# Fitting a helical minibinder to a DUF2513 protein

A phenylalanine presents its aromatic ring from a helix of the target, a DUF2513 domain-containing protein from Micromonosporaceae. Together with nearby aliphatic side chains, it forms a nonpolar patch bordered by charged residues. A 79-residue minibinder is modelled against this site.

Target sequence: MGAGDWNWNDAWIFVSAVIAERLERDRALHAALPVSGATLADLLAAADFLHHSVPNRTDLEESIRRLAGAGLITVEDDIIEVASAGEQLWRTRPFSGLSSAVMTLQAQLNRAAQPGYTDWTLSENVYTAAVREYSHRLADGR

Starting binder sequence: MSEEEMEEFIEEVREQFDKLFEKGVDIGDIDDTILVFLLKVYIKFRKILIRNGSNLDLKEFIKELEEFMVEKLKKVLEE

Computed backbone of the complex, before any changes:
């Protein structure tokens, strides 16, 4: 009941950020382009993969604020990167299957870190654009 | 779309997964590589669902991918 201050959404978004950054790294390497951080659309795709749903704007904003405030991720121009502290936490997590990855990470967060705060904001327009971009990727079979 | 397209997609998934392990993925990076691979598969699967307008059982599809991943990890650890 208060074993830690990180909720399930925080862990969900953190795991999503890791996957999204790895996806962007893979894409950049195959295209011989410089590696960059993940877009919000990449993050939403990873979130949908993990939980079969897209986080709402409020939950996404709050979790990103808490994660960035803890120094686990960085957000610049709505580009998300996993910070070195986040990488360390990810690399030292217990191994788990896909279905339990978020719960396992939540437990690790509660053991190893405290939530923070930043004043980063996720406007409705930016969020809607990211959702539309992800939806467009799913419809792009043409 | 068809059972043939679904079967073909599943086979493509298995081939991509095998290619990742063929490259000699470092044991310390297995989770990351597997997760990226599975995300790519998920996106392709969602594209097929949207084209067909069907509500495929995503829960069973994800379960199958997880079992496939576990089976591949067991083989890596045994070798």
């Amino acid at each position: 009941m208060g074993a830690g201050d990180w909720n399930w959404n925080d862990a969900w978004i953190f795991v999503s950020a890791v996957i999204a950054e790895r996806l962007e790294r893979d894409r950049a390497l195959h295209a011989a382009l410089p590696v960059s951080g993940a877009t919000l659309a990449d993050l939403l795709a990873a979130a949908d993969f993990l939980h079969h749903s897209v986080p709402n704007r409020t939950d996404l904003e709050e979790s990103i604020r808490r994660l960035a405030g803890a120094g686990l991720i960085t957000v610049e121009d709505d580009i998300i990167e996993v910070a070195s502290a986040g990488e360390q936490l990810w690399r030292t997590r217990p191994f788990s299957g896909l279905s339990s990855a978020v719960m396992t990470l939540q437990a690790q967060l509660n053991r190893a870190a405290q939530p923070g705060y930043t004043d980063w904001t996720l406007s409705e327009n930016v969020y809607t654009a990211a959702v539309r971009e992800y939806s467009h990727r799913l419809a792009d079979g043409r | 779309m068809s059972e043939e397209e679904m079967e073909e997609f599943i086979e493509e998934v298995r081939e991509q997964f095998d290619k990742l392990f063929e490259k000699g993925v470092d044991i310390g990076d297995i989770d990351d590589t597997i997760l990226v691979f599975l995300l790519k598969v998920y996106i392709k699967f969602r594209k097929i669902l949207i084209r067909n307008g069907s509500n495929l059982d995503l829960k069973e599809f994800i379960k199958e991918l997880e079992e496939f991943m576990v089976e591949k990890l067991k083989k890596v650890l045994e070798e």

The phenylalanine is target F49, and L38, L39 and Y42 of binder helix 2 gather around it. Earlier in that helix, D32 forms salt bridges with target R22 and R91. Further along, R46 pairs with target D48, while K47 and I50 rest against target L138. Binder helix 3 contributes through E66 and L73.

All structures here are computed, and every gain, loss or lack of change in binding is likewise an estimate rather than a measurement. Each candidate is made from, and compared with, the best design so far, called the parent.

## 1. D32P

On this prediction, D32P would make binding weaker. In the parent, this helix 2 aspartate pairs with target R22 and R91 and hydrogen-bonds to target W90. With proline, the binder has no reliable placement on the target. Proline removes the charge and also lacks the backbone NH used in helical hydrogen bonding, so a disturbed helix is a plausible cause. The starting design remains the parent.

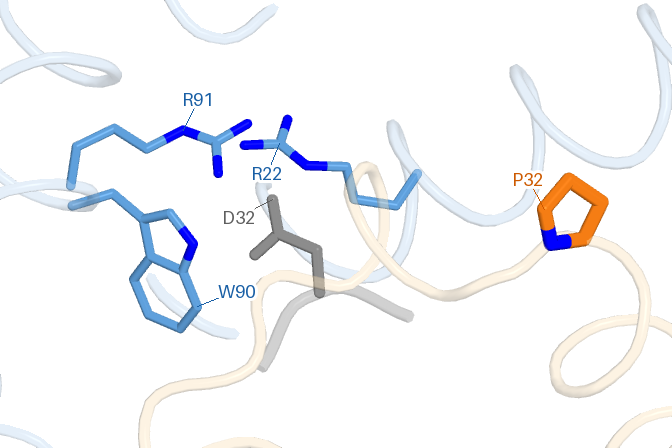
D32P is overlaid on the parent's pose, with the old side chain in gray, the new one in orange, and target R22, W90 and R91 in blue. Throughout, dashed lines are the polar contacts of just the one model drawn; the text follows the consensus of the predictions, so the two can differ.

## 2. V36I/L38T

What V36I/L38T does to predicted binding is weaken it. In the parent's helix 2, V36 lies against target R22 and L23, and L38 against target F49. The candidate cannot be positioned with confidence, so its contacts are unknown. Threonine may cover the aromatic ring poorly, or isoleucine may fit awkwardly, but the two effects cannot be separated. Neither replacement is kept.

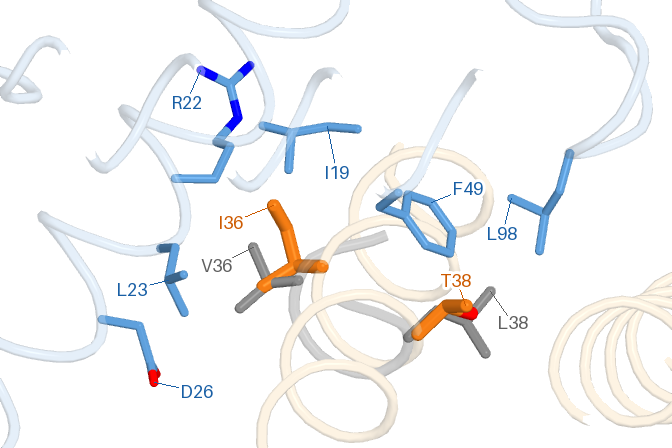
V36I/L38T is shown with target I19, R22, L23, D26, F49 and L98.

## 3. G28E

In our computational screen, G28E is predicted to strengthen binding. The glycine, in helix 2, makes a backbone hydrogen bond to target R91, whereas the glutamate has no lasting partner on the target. Elsewhere, binder Y42 gains contact with target H52. The local contacts do not explain the improvement, although glutamate's greater preference for helices could contribute. This candidate becomes the parent.

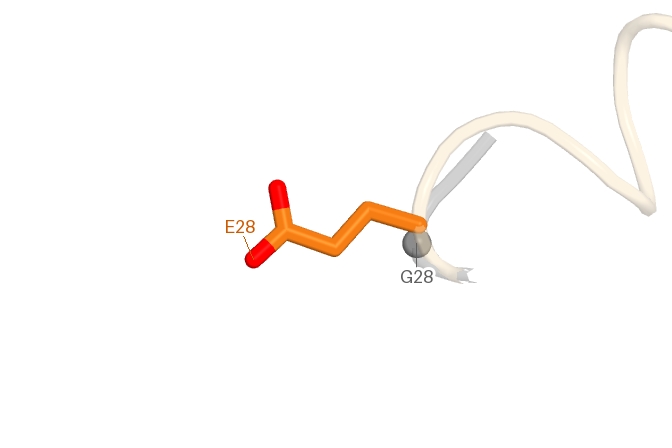
G28E is shown with no target residue near enough to draw.

## 4. K47Q

Relative to the parent, K47Q does not appreciably alter the modelled association with the target. The helix 2 lysine rests on target L138. Glutamine preserves that contact, reaches target G141 and hydrogen-bonds to the backbone of target R137. A new hydrogen bond can bring little net benefit when it merely replaces one to water, which may be the case here. The parent keeps K47.

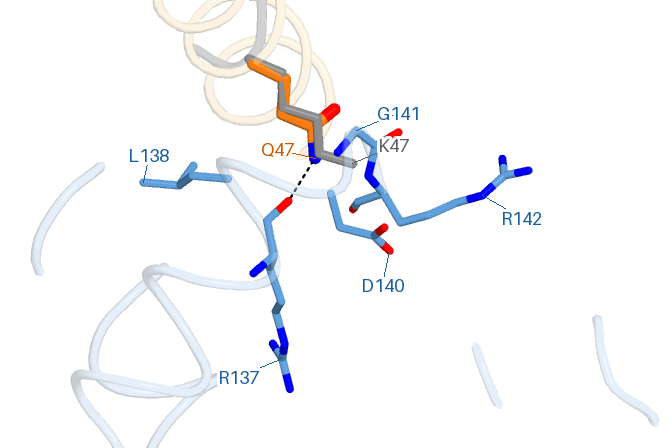
K47Q appears beside target R137, L138, G141 and R142.

## 5. L39Y

A change from an aliphatic to an aromatic side chain, L39Y is expected to leave binding about as it is. From the middle of helix 2, leucine contacts target I19, L23, A46 and F49. Tyrosine retains these and adds target A45, while binder I43 loses touch with target L138. The patch appears to have room for a ring, though the cost of burying a hydroxyl may offset the extra packing. The replacement is not adopted.

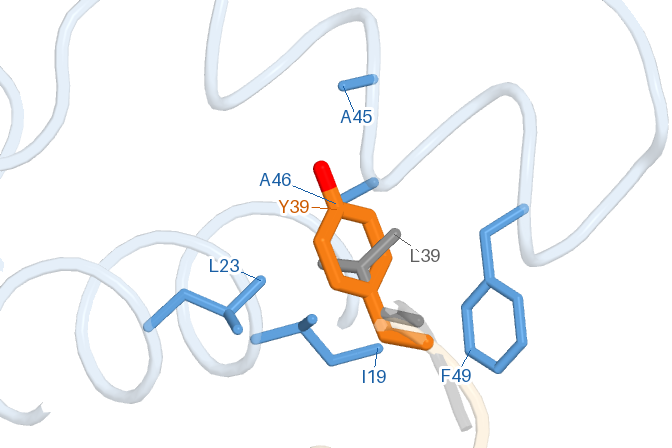
L39Y is shown among target I19, L23, A45, A46 and F49.

## 6. V36D

By this estimate, V36D would make binding weaker. The helix 2 valine sits against target R22 and L23, and the aspartate candidate yields no dependable bound arrangement. A nearby arginine might seem to invite an acid, but the result suggests that this position needs nonpolar contact with leucine and the hydrocarbon stem of arginine. The parent is unchanged.

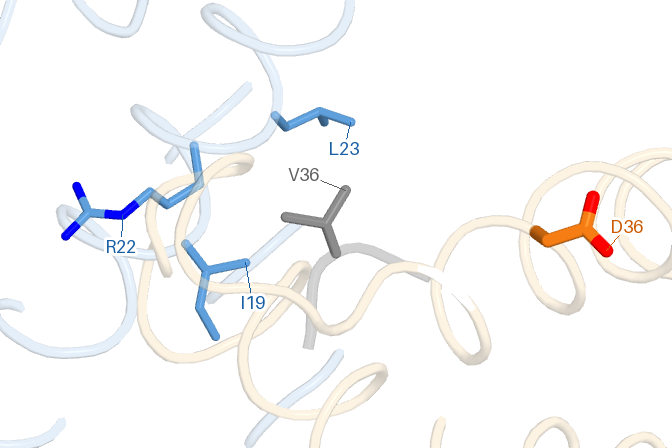
V36D is overlaid on the parent's pose near target I19, R22 and L23.

## 7. L39F/I50V

The computed effect of L39F/I50V, both in helix 2, is to strengthen binding. F39 keeps leucine's partners and extends to target A45, while V50 retains target L138 and adds A139. Binder K47 also gains target G141. In exchange, binder L35 and V36 lose contact with target I19 and L23, respectively, and binder Y42 loses its hydrogen bond to the backbone of target D48.

Phenylalanine offers the ring of tyrosine without the hydroxyl, which plausibly suits a nonpolar patch, but V50 could also account for the gain. Both replacements pass into the new parent.

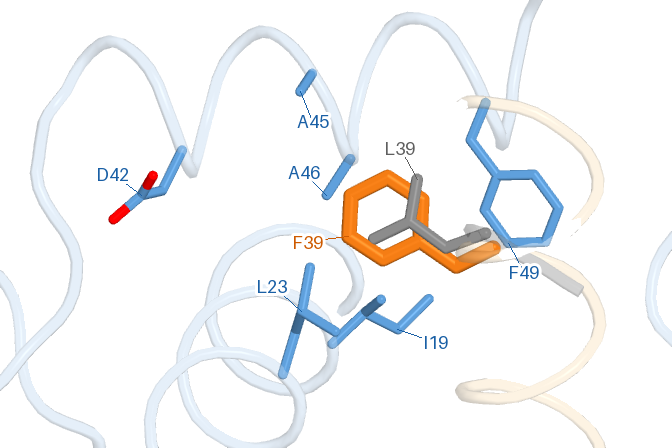
L39F is shown with target I19, L23, A45, A46 and F49.

## 8. D32V

D32V is predicted to leave binding essentially unchanged. In the current parent, D32 forms a salt bridge with target R22 and a hydrogen bond with target W90. Valine makes nonpolar contact with both instead. Binder L35 regains target I19, and binder K40 loses its salt bridge to target D26.

The charge at position 32 thus seems dispensable, supporting the inference that proline's difficulty lies in the backbone. The parent retains D32.

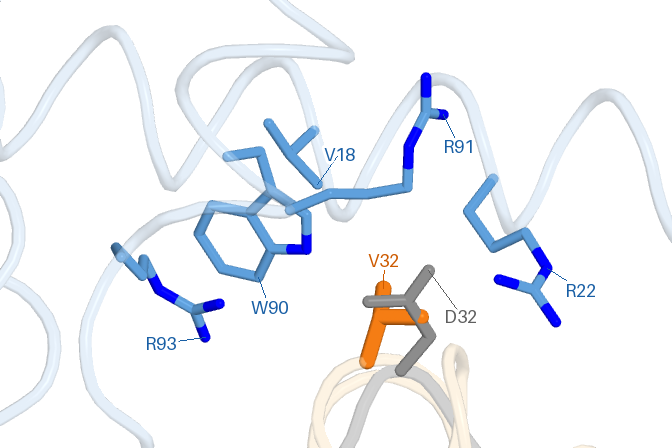
D32V appears with target V18, R22, W90, R91 and R93.

## 9. F39Y/E66W

Compared with the parent, F39Y/E66W weakens the predicted association. Y39 touches the same target residues as F39. On helix 3, W66 stays against target G97 and L98 but lacks glutamate's hydrogen bond to the L98 backbone. New contacts, from binder L35 to target I19 and F49 and from binder V70 to target F95, do not compensate. The added hydroxyl, the lost hydrogen bond or both may be responsible, and the pair is discarded.

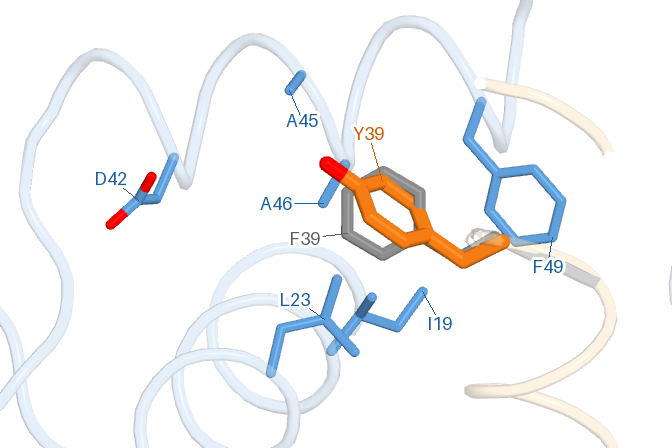
F39Y is shown among target I19, L23, A45, A46 and F49.

## 10. K40R

An exchange of one basic residue for another, K40R leaves computed binding much as it is. The helix 2 lysine lies along target L23 and pairs with target D26. Arginine keeps only the L23 contact, and binder I43 parts from target Y134. The salt bridge may therefore contribute little, as is common for ion pairs exposed to water. K40 stays.

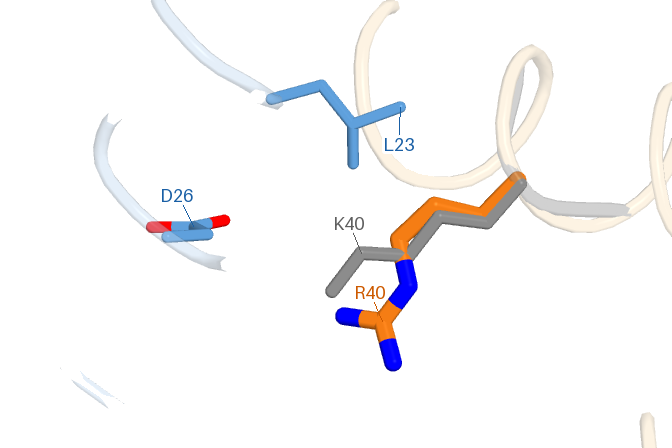
K40R is shown beside target L23 and D26.

## 11. I43E

On this prediction, I43E would weaken binding. The helix 2 isoleucine leans on target Y134, whereas glutamate finds no persistent contact. A carboxylate is costly to remove from water and is probably a poor substitute for hydrocarbon beside this aromatic residue. The parent keeps I43.

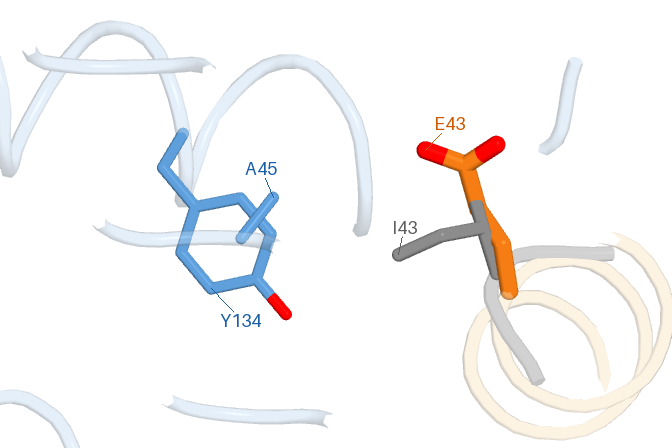
I43E appears with target A45 and Y134.

## 12. D29A/D32F/E66R

What D29A/D32F/E66R does to modelled binding is weaken it. In helix 2, A29 gives up the salt bridge to target R91, and F32 trades polar bonds for packing against target V18, R22 and W90. In helix 3, R66 loses glutamate's hold on target G97 and L98.

The binder also shifts. Its L35 and V36 recover target I19 and L23, but the links from its K40, Y42 and K47 suffer: the salt bridge to target D26, the hydrogen bond to target H52 and the contact with target G141 all disappear. No single replacement can be blamed, and none is kept.

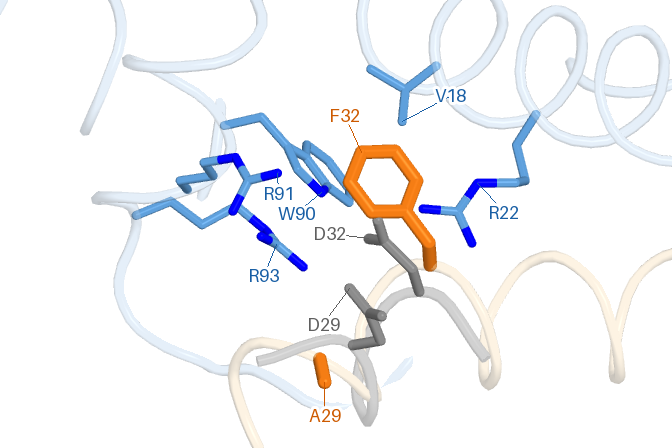
D29A and D32F are shown with target V18, R22, W90, R91 and R93.

## 13. K40L/Y42H/K47R

In the screen, K40L/Y42H/K47R is predicted to weaken binding. All three lie in helix 2. L40 still touches target L23 but cannot pair with D26, and R47 reproduces lysine's contacts. Y42 spans target D48, F49 and H52 and hydrogen-bonds to H52, whereas the smaller H42 reaches only F49. Binder L38 gains target L98, and binder I43 loses target Y134.

Because K40R sheds the same salt bridge without a clear penalty, histidine is the likelier cause, though it is not tested alone. The parent stands.

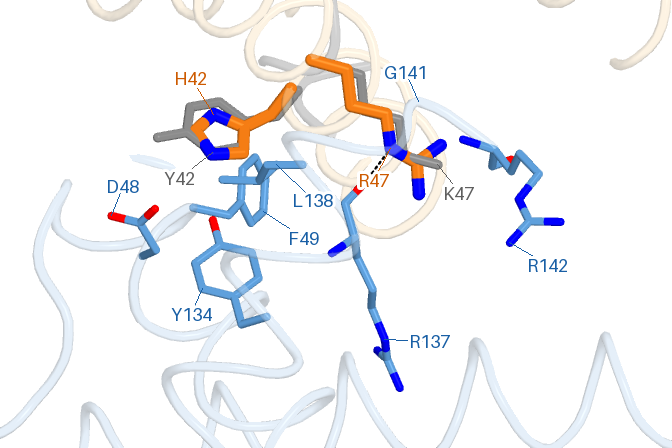
Y42H and K47R appear with target D48, F49, Y134, L138, G141 and R142.

## 14. Y42R/K59E

Relative to the parent, Y42R/K59E greatly weakens the computed association. Both original residues contact target H52, Y42 from helix 2 and K59 from helix 3, and the tyrosine also covers target D48 and F49. No trustworthy complex emerges for the candidate. Removing the ring while reversing a nearby charge may dismantle this side of the interface, but the share of each is unknown. Both are rejected.

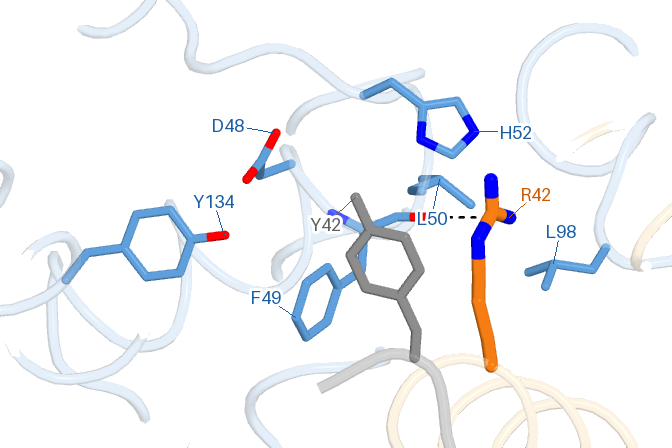
Y42R is shown with target D48, F49, H52, L98 and Y134.

## 15. K47Q

Repeated in the current parent, K47Q leaves predicted binding about the same. Lysine here hydrogen-bonds to the backbone of target R142, and glutamine bonds to that of R137 instead. Both lie against target L138 and G141, suggesting that either long polar side chain serves. Binder D29 also loses its salt bridge to target R91. K47 is again retained.

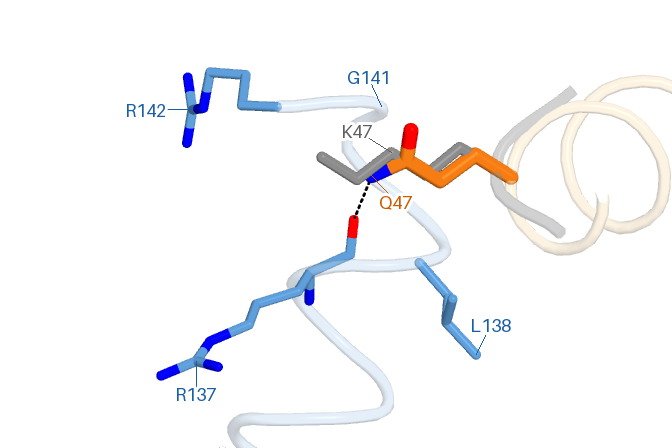
K47Q is shown near target R137, L138, G141 and R142.

## 16. V36L/R46K/E67K

By this calculation, V36L/R46K/E67K would make binding stronger. In helix 2, V36 touches only target R22, while the longer leucine also reaches L23 and D26. K46 preserves arginine's salt bridge to target D48 and its contact with L138. Position 67, in helix 3, has no stable target contact before or after. Binder Y42 recovers its hydrogen bond to the backbone of target D48.

Leucine's reach and preference for helices offer a reasonable explanation, but the gain belongs to the set. All three replacements are carried forward.

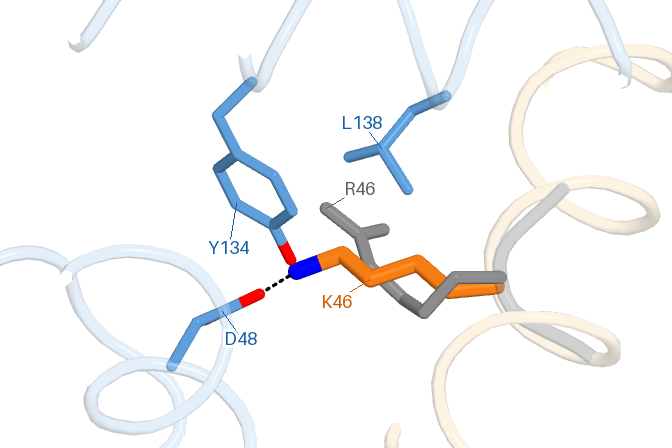
R46K appears with target D48, Y134 and L138.

## 17. F39R/K40E

The predicted effect of F39R/K40E is to weaken binding severely. In the middle of helix 2, R39 still meets target I19, L23 and F49 but loses A45 and A46. E40 abandons both target L23 and the salt bridge to D26. Binder L36 also loses target D26, and binder Y42 a hydrogen bond to target D48, although binder D32 gains a salt bridge with target R93.

The pair puts a charge into the nonpolar patch and an acid near another acid, and both are probably unfavorable. Neither is kept.

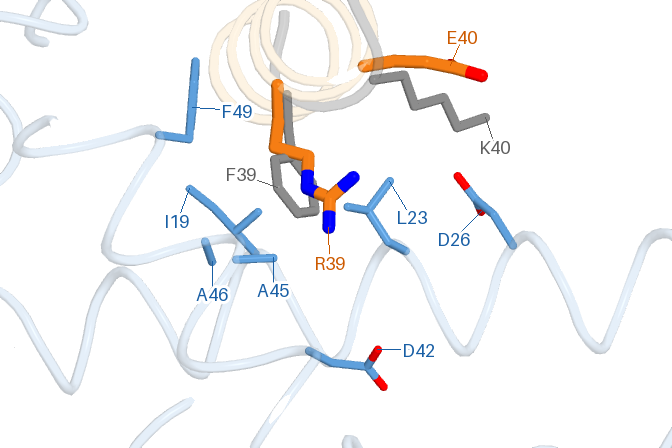
F39R/K40E is shown with target I19, L23, D26, A45, A46 and F49.

## 18. V76K

In our computational screen, V76K is predicted to strengthen binding greatly. Neither valine nor lysine at this helix 3 position makes sustained contact with the target, so the contacts do not explain the result. Lysine might suit a helix near the binder's C terminus better, or alter long-range electrostatics, but these are conjectures. The replacement is adopted.

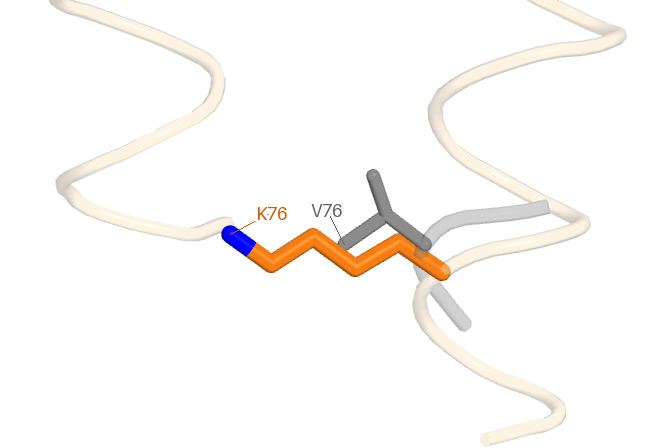
V76K is shown with no target residue within drawing distance.

## The resulting design

Candidate 18 is the best design overall. It carries G28E/V36L/L39F/R46K/I50V/E67K/V76K, has a confidently modelled interface, and is predicted to bind far better than the starting design.

Final binder sequence: MSEEEMEEFIEEVREQFDKLFEKGVDIEDIDDTILLFLFKVYIKFKKILVRNGSNLDLKEFIKELEKFMVEKLKKKLEE

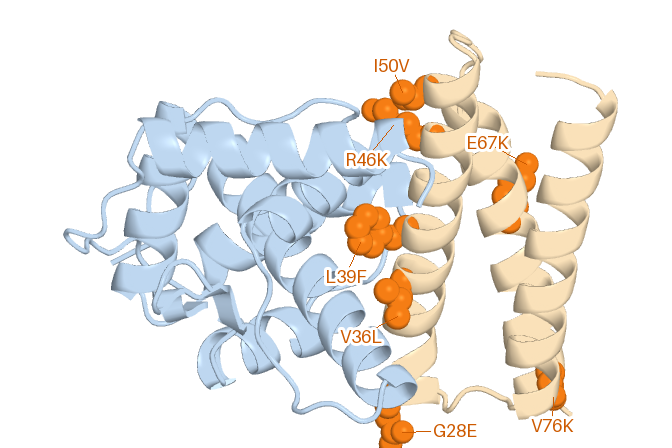
The whole final complex is shown with the target in pale blue, the binder in pale orange, and side chains that differ from the start as orange spheres.

## What the target wants from a binder

The predictions favor a helix with a nonpolar face over target I19, L23, A45, A46 and F49. Binder position 39 takes a large hydrophobic residue and position 36 an aliphatic one; phenylalanine and leucine there each belong to an improved combination. Binder L35, L38 and I43 extend this face to target W90, F49 and Y134. Tyrosine is favored at binder position 42, where it combines packing with hydrogen bonds to target D48 and H52.

Around this core, the favored designs keep a basic residue at binder position 46 opposite target D48, an aliphatic one at 50 against target L138, and glutamate at 66 beside the backbone of target L98. Binder positions 32, 40 and 47 tolerate valine, arginine and glutamine, respectively. Glutamate at 28 and especially lysine at 76 improve predicted binding without lasting target contacts.

The predictions argue against proline at binder position 32 and acids at 36 or 43. They argue most strongly against combinations that replace the binder's aromatic ring at 39 or 42 with arginine while turning an interface lysine into glutamate.